The target is a protein from Bacteroidales, a member of the MmcQ/YjbR family that is predicted to bind DNA. The sequence used here may be just one of its domains.

Target sequence: MNIEDYREYCLSLGEDIEEKLPFQKFKNGEGVLVFYVMGHMFSFFDCNDFSVISLKCQPERIEDLKAQYECIGNPYNESPKHWIGINPLTAPDDLLKELTRNSFEIVKIKYASKREQKQTRLDSAEREHIQPKVKYTKTKKI

The starting binder was a 76-residue miniprotein: QTLEEILKFLKSEDGKDPKLKKEKIREIRKILGDESSPLGKKFKKQFPDEHEFMFDPGGLSAENIIQLAEEFLKSQ

Backbone model:
């Protein structure tokens, strides 16, 4: 999936998606594009090296996803406990979209629940499922 | 130890030791991330994107953390 199609997909996930370049002042952060829901990050990547998208993921799924899919590896960060990296150029589009929506739902539910201490809960839509296999390649970090 | 003292140490010859540098970067993270402290609260308010990224997902290089800490001190 190319950058423009992926960006449009991220923006399609909700009404209040924010898109920022918040790290322009940092070395290797100049092109890092970040998508937010409820004011919190759910997807980010370097526009200048579009080879890894970092996504939040349930910790119990990460090891199996990395073992099953060559396109899935470590995120940009030092702490991979809650995040994965996925190569958008080698991943099947359905896999990338499902894991992006999964990240969006994790973040949205976490911070909607903190704001809403009332009775109503959103349905747990944090679960998305896909099965294709694609190769992951190494990326550089900021 | 204060943030200013840590940054001064990192500019010295001793700050070139990779092990000591790593320890000082952890200390900077601890100081800036302590939301129970007045300084940590100010940091989070002033640099919310950097604060979030530094702790979840936990990515900023040592050089960028130093730059951020220096910028924060200048604004105090």

The site on the target combined aromatic side chains (Phe23 and Phe26 in a loop, Tyr36, Phe44 and Trp83 on strands) with Met41 and the positive charges of Lys20, Lys25 and Lys56. The binder met it with its fourth and fifth helices and the loop between them. Every structure and outcome here was computed, so each verdict reflects a modelled interface and not a laboratory measurement. Each design added substitutions to the best binder so far, the incumbent, and was compared with it.

The first design was Asp56Asn + Leu68Ile. The binder's Asp56 formed a salt bridge with the target's Lys56 and a hydrogen bond with Trp83, while Leu68 lay against the target's Phe26. The pair was predicted to be neutral, and the starting binder stayed. Asn56 rested on Trp83 without the salt bridge and Ile68 still met Phe26, suggesting that this charge pair could be spared here.

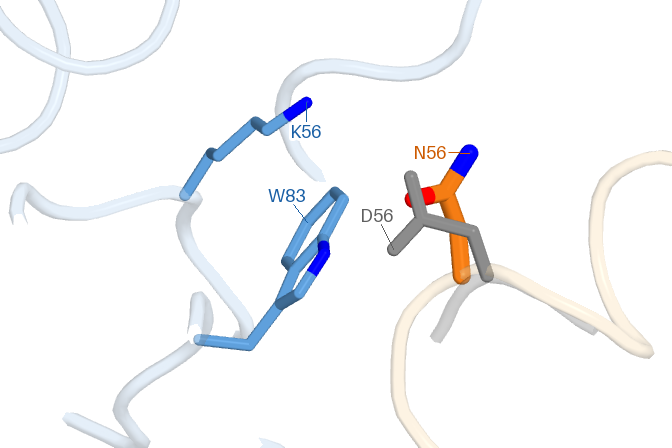
Asp56Asn beside the target's Lys56 and Trp83, with the old side chain in gray, the new one in orange and target residues in blue. Only one of the repeated predictions is pictured each time, with dashes for its possible hydrogen bonds; the text counts only contacts that most of the models share.

Asp49Ile + Glu50Leu + Ser61Thr came next. In the fourth helix, Asp49 paired with the target's Lys20, touched Pro22 and hydrogen-bonded to Tyr36, and Glu50 paired with Lys25 alongside Phe26. In the loop, Ser61 made a backbone hydrogen bond to the target's last residue, Ile142. The design ranked far lower and could not be placed reliably on the target. Losing both acids beside a lysine-bearing surface may have been too much.

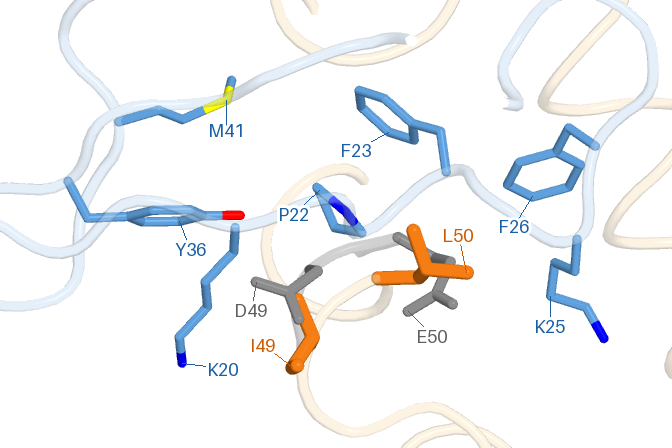
Asp49Ile and Glu50Leu near the target's Lys20, Lys25, Phe26 and Tyr36.

Glu52Leu + Gln67Glu + Leu68Arg spanned both helices. Glu52 hydrogen-bonded to the target's His40 and the backbone of Met41, Gln67 to the backbone of Lys25, and both Gln67 and Leu68 leaned on Phe26. The predicted effect was strongly negative, again with no dependable binding mode. Leucine cannot make glutamate's hydrogen bonds, and new charges may have suited Phe26 poorly, but the causes could not be separated.

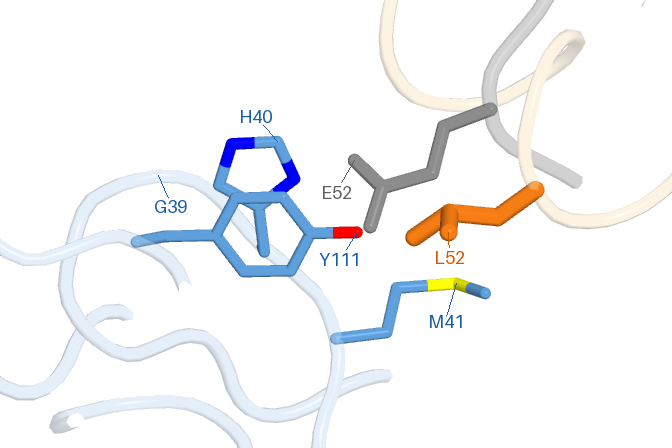
Glu52Leu with the target's Gly39, His40, Met41 and Tyr111.

Asp49Phe + Leu68Phe put aromatic rings in place of the acid by the target's Lys20 and Tyr36 and the leucine on Phe26. It was predicted to be highly deleterious. The modelled position was too uncertain to show whether either ring crowded the interface.

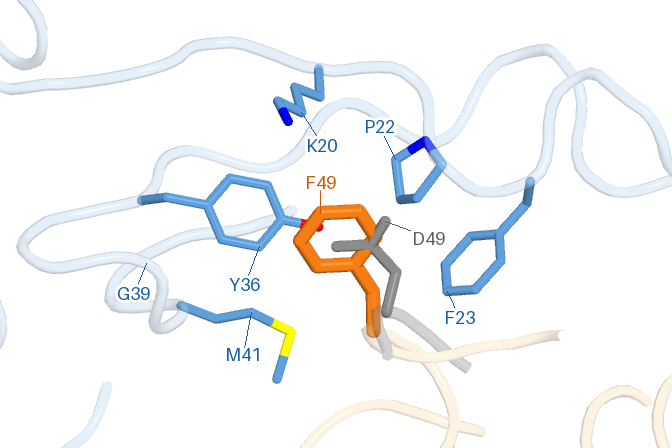
Asp49Phe among the target's Lys20, Pro22, Phe23 and Tyr36.

In the fifth helix, Gln67Ile + Glu71Asp changed the residues that held the target's Lys25 by its backbone and by its charge, respectively. This design ranked lower. Asp71 kept the salt bridge, but Ile67 lost the hydrogen bond and only grazed Phe26, making position 67 the likelier source of the loss.

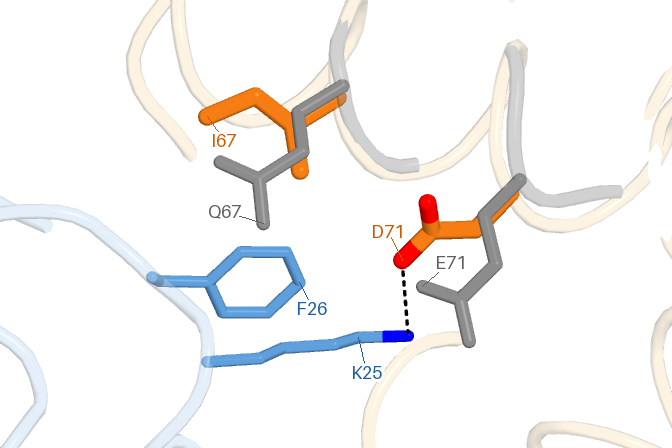
Gln67Ile and Glu71Asp beside the target's Lys25 and Phe26.

Leu60Phe + Ser61Gln altered the loop, where Leu60 touched the target's Phe26 and Ser61 bonded to the backbone of Ile142. The pair was predicted to stabilize the complex and became the incumbent. Phe60 reached Phe23 and Ile142 as well as Phe26, while Gln61 kept the backbone bond and settled against Lys141 and Ile142. Both larger side chains probably buried more surface, with the ring a natural partner for the target's phenylalanines.

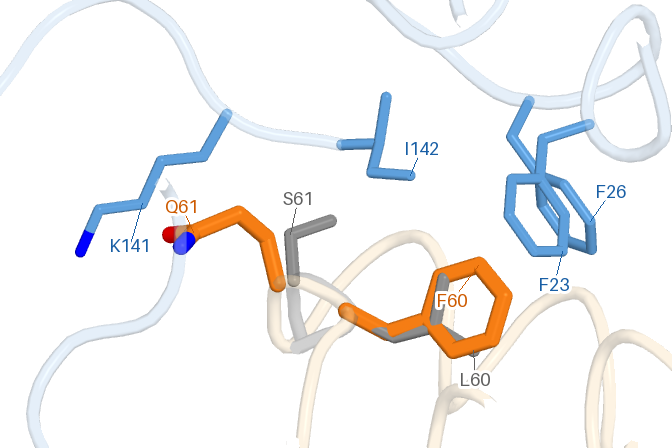
Leu60Phe and Ser61Gln with the target's Phe23, Phe26, Lys141 and Ile142.

On that background came Asp49Asn + Glu52Asn + Pro57Tyr. The two acids still engaged the target's Lys20 and His40, respectively, and Pro57 sat on Phe44 and Trp83. The result was a predicted loss. Tyr57 spread onto Met41, Pro75 and Pro80, but Asn49 kept only a hydrogen bond in place of its salt bridge, and Asn52 bonded to the backbone of the target's Gly39 instead. The binder's Asp56 also left the target's Lys56 for His40. The extra packing apparently did not repay the disturbed polar network.

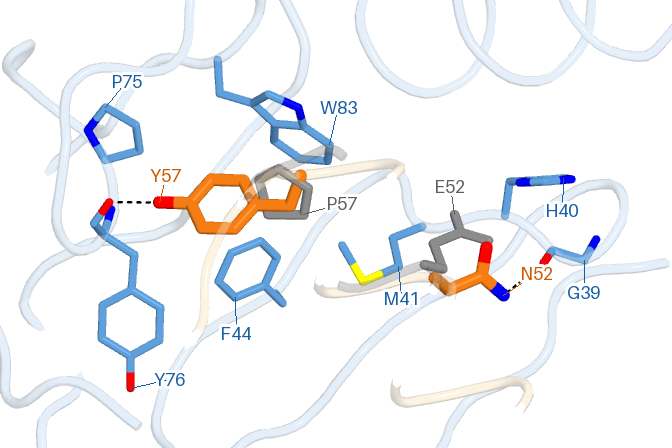
Pro57Tyr and Glu52Asn near the target's His40, Met41, Phe44 and Trp83.

Gly58Lys + Gly59Ala gave side chains to the loop's two glycines. Gly58 had no lasting contact, and Gly59 brushed the target's Asn77. The design ranked far lower. Ala59 met Asn77 and Lys58 skimmed Glu78, but the binder shifted, losing its salt bridges to Lys20 and Lys25 and its hydrogen bond to His40. Glycine permits backbone angles that other residues resist, so the loop may have been strained.

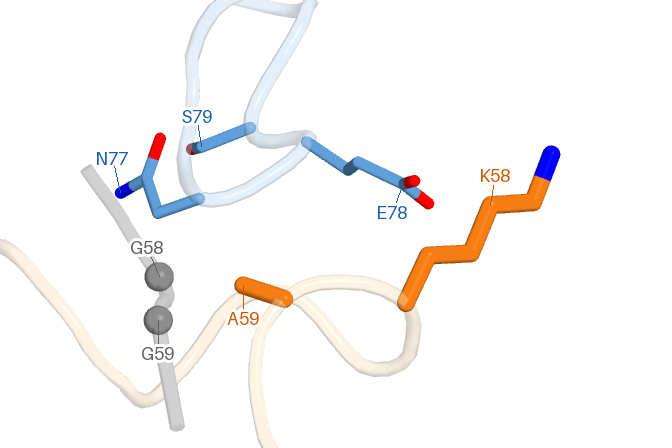
Gly59Ala and Gly58Lys by the target's Asn77, Glu78 and Ser79.

Gly59His + Phe60Val replaced the glycine near the target's Asn77 and the ring against Phe23, Phe26 and Ile142. A large predicted loss followed. His59 reached Glu78, but Val60 held no steady contact, and Gln67 lost its bond to the Lys25 backbone. Valine was probably too short to do the ring's job, and removing the glycine may have added to the cost.

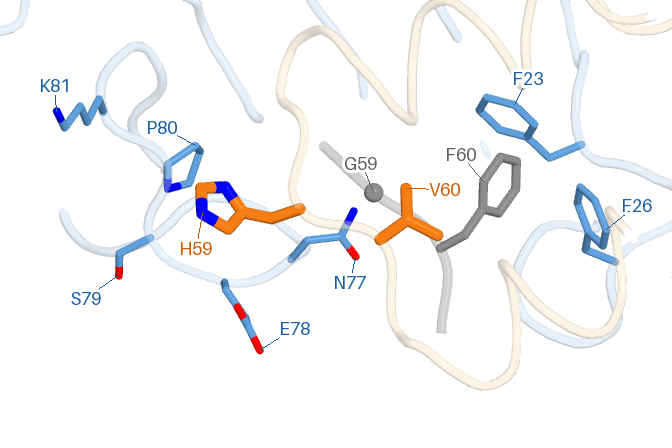
Gly59His and Phe60Val with the target's Phe23, Phe26, Asn77 and Glu78.

Pro57Ser + Gly58Lys changed the proline on the target's Phe44 and Trp83 and the contact-free glycine after it. The pair was predicted to destabilize the complex severely. Ser57 left the aromatic patch and scarcely reached Glu78, Lys58 found no partner, and the binder moved, breaking its salt bridges to Lys20 and Lys25. A small polar residue plausibly offered that patch too little to hold.

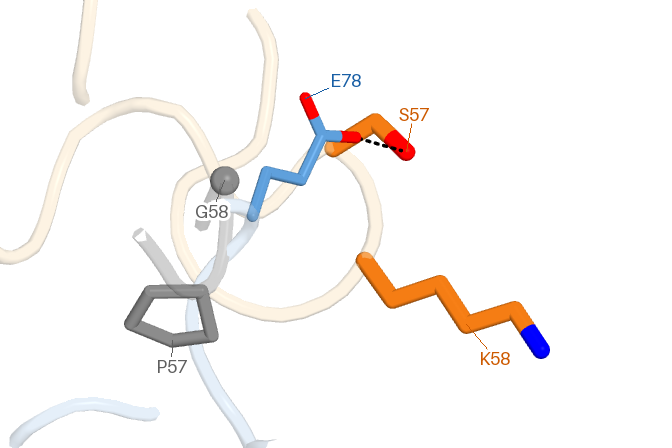
Pro57Ser and Gly58Lys near the target's Glu78, with the old binder superimposed on the new pose.

Asp49Ser + Asp56Lys replaced the binder's partners for the target's Lys20 and Lys56. It ranked far lower, with no trustworthy placement. Since a neutral residue at binder position 56 had been tolerated, repulsion between the new lysine and the target's Lys56 was a reasonable suspect, though Ser49 may have contributed.

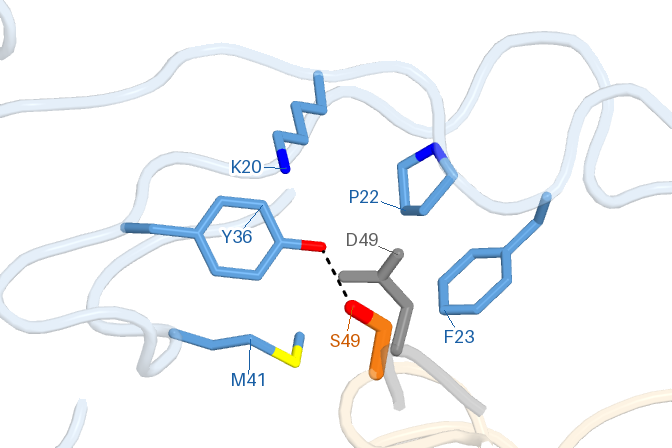
Asp49Ser beside the target's Lys20, Pro22 and Tyr36.

The next design was Phe53Met + Pro57Val + Asn64Asp. Phe53 lay among the target's Phe23, Met41, Phe44 and Ile142, Pro57 on Phe44 and Trp83, and Asn64 on Phe26 with a hydrogen bond to the Lys27 backbone. The predicted effect was positive, making this the new incumbent. Met53 kept Phe23 and Phe44, Val57 kept the proline's partners, and Asp64 stayed on Phe26 while bonding to Asn28. Asp49 also settled against Phe23 and Tyr36. Flexible methionine and compact valine may have fitted the aromatic surface more comfortably, though no single substitution could claim the gain.

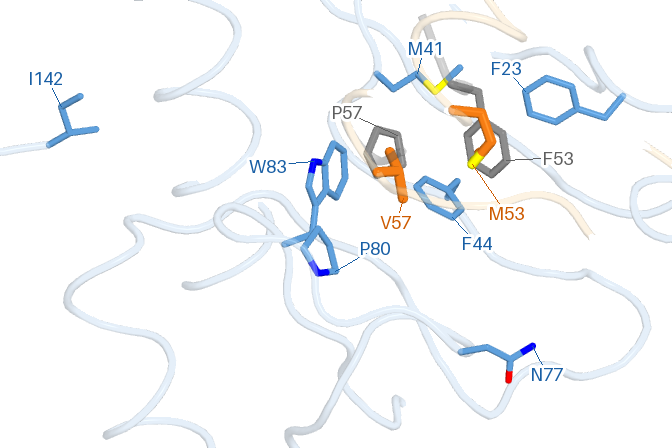
Phe53Met and Pro57Val with the target's Phe23, Met41, Phe44 and Trp83.

Asp49Phe + Gln61Asn followed. By now Asp49 touched the target's Pro22, Phe23 and Tyr36, hydrogen-bonding to the last, and Gln61 lay against Asn28. The ranking was essentially unchanged, so the incumbent stayed. Phe49 covered the same residues plus Lys20, while Asn61 hardly reached Asn28 and Asp64 lost hold of it. A ring was therefore tolerable at 49 here, hinting that the earlier loss with Asp49Phe depended on Leu68Phe or on the older background.

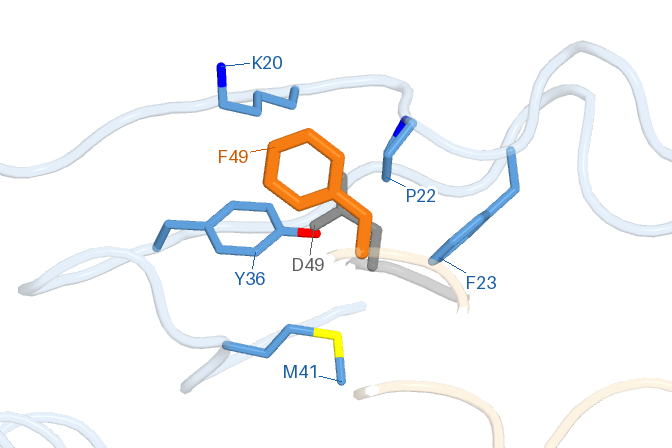
Asp49Phe with the target's Lys20, Pro22, Phe23 and Tyr36.

Leu39Glu + Met53Phe paired a change in the third helix, where Leu39 had no steady target contact, with a reversal at the methionine on the target's Phe23 and Phe44. It was predicted to be deleterious. Phe53 regained Met41 and Glu39 stayed out of the interface, so the contacts did not explain the drop. Methionine may fit better, or the new charge may have unsettled the binder's own fold.

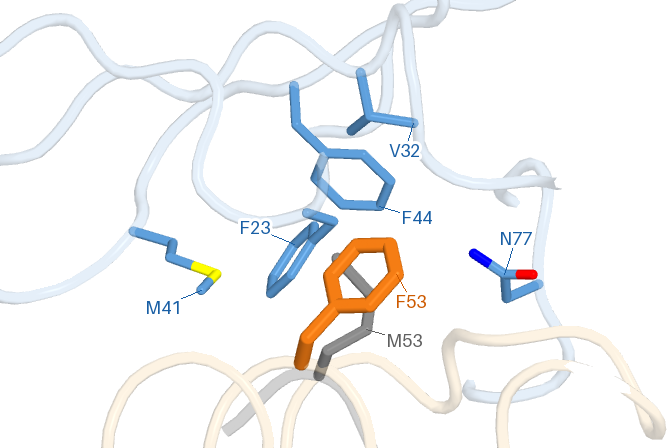
Met53Phe among the target's Phe23, Val32, Met41 and Phe44.

Val57Asp + Asp64Pro changed the valine on the target's Phe44 and Trp83 and the aspartate by Phe26 and Asn28. This design ranked far lower. Asp57 abandoned the aromatic patch for His82, and Pro64 kept only Phe26. The binder's Asp56 lost its salt bridge, and Phe60 came off Phe26. A charge probably suited the nonpolar patch badly, and proline may have distorted the fifth helix.

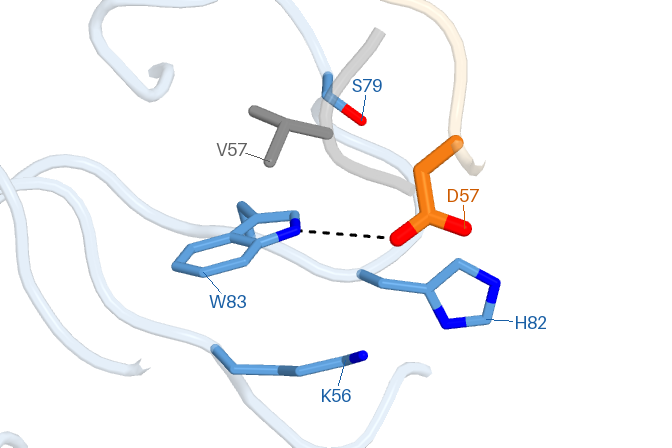
Val57Asp near the target's Lys56, His82 and Trp83, with the old binder overlaid on the new pose.

In Gly58Lys + Glu63Gln, the glycine had been just within reach of the target's Glu78, and Glu63, in the fifth helix, had no regular partner. The pair was predicted to be beneficial and took over as incumbent. Lys58 lay against the oppositely charged Glu78, though without a salt bridge, and Gln63 lightly touched Lys27 and Asn28. Glu52 traded His40 for a salt bridge with the target's Lys56, Met53 reached Tyr76, and Asp56 bonded to His82. Unlike the earlier designs with Lys58, this one kept both Gly59 and a nonpolar residue at 57, which may explain the difference.

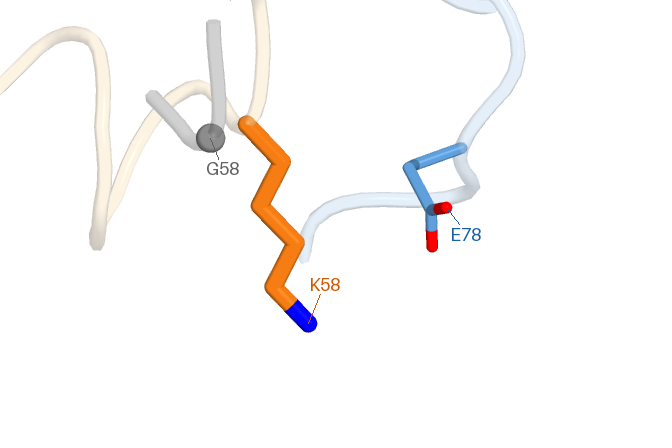
Gly58Lys beside the target's Glu78.

Met54Phe + Gly59Ala replaced a methionine with no stable target contact and the glycine that now grazed the target's Tyr76. The predicted loss was large. Ala59 pressed on Tyr76 and Phe54 found no partner, while Met53 lost Tyr76, Asp49 lost Pro22, and Asp56 lost its salt bridge. Even a methyl group at 59 may have displaced the loop, although Phe54 could also have disturbed the binder.

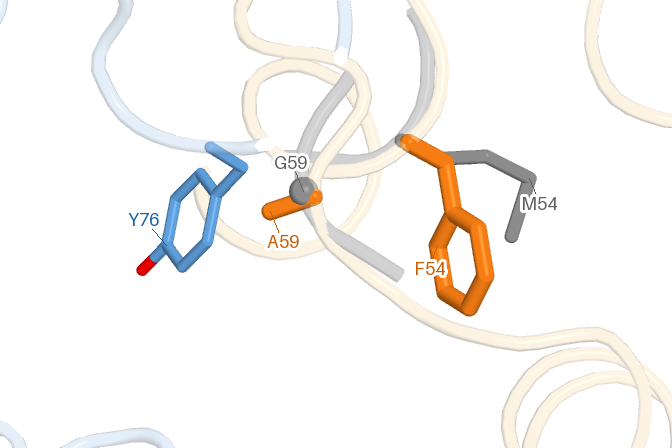
Gly59Ala and Met54Phe, with the target's Tyr76.

The best design overall carried Phe53Met + Pro57Val + Gly58Lys + Leu60Phe + Ser61Gln + Glu63Gln + Asn64Asp. It ranked far higher than the start, with a confidently predicted interface.

Final sequence: QTLEEILKFLKSEDGKDPKLKKEKIREIRKILGDESSPLGKKFKKQFPDEHEMMFDVKGFQAQDIIQLAEEFLKSQ

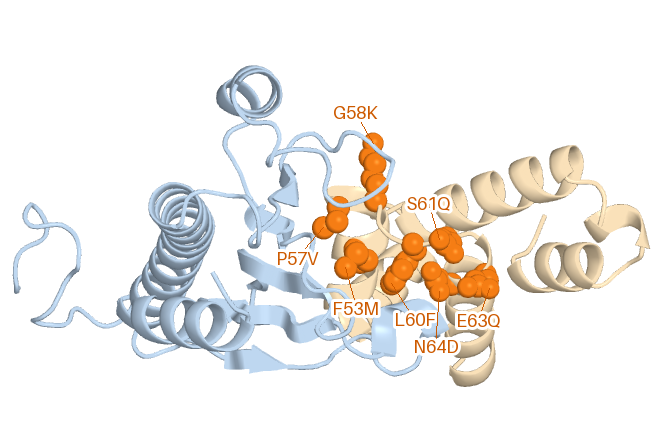
The final complex, with the target in pale blue, the binder in pale orange and side chains that differ from the start as orange spheres.

Against this target, the predictions favor a nonpolar center with a polar rim. The center wants methionine at binder position 53 against the target's Phe23, Phe44 and Tyr76, a compact nonpolar residue such as valine at 57 on Phe44 and Trp83, phenylalanine at 60 across Phe23 and Phe26, and leucine or isoleucine at 68 on Phe26. At the rim, the favored binder offers Glu50 and Glu71 to the target's Lys25, Gln67 to that residue's backbone, and Glu52 and Asp56 to the target's Lys56. Position 49 can take aspartate or, in the right background, phenylalanine, and lysine at 58 can suit the target's Glu78 when its neighbors are preserved.

The predictions argue against serine or aspartate at 57, a short side chain at 60, a positive charge facing the target's Lys56, and losing several rim acids at once. They also favor keeping Gly59, since every design that replaced it ranked far lower. Because substitutions always came in groups, these preferences are inferences about combinations, and none has been tested by a binding experiment.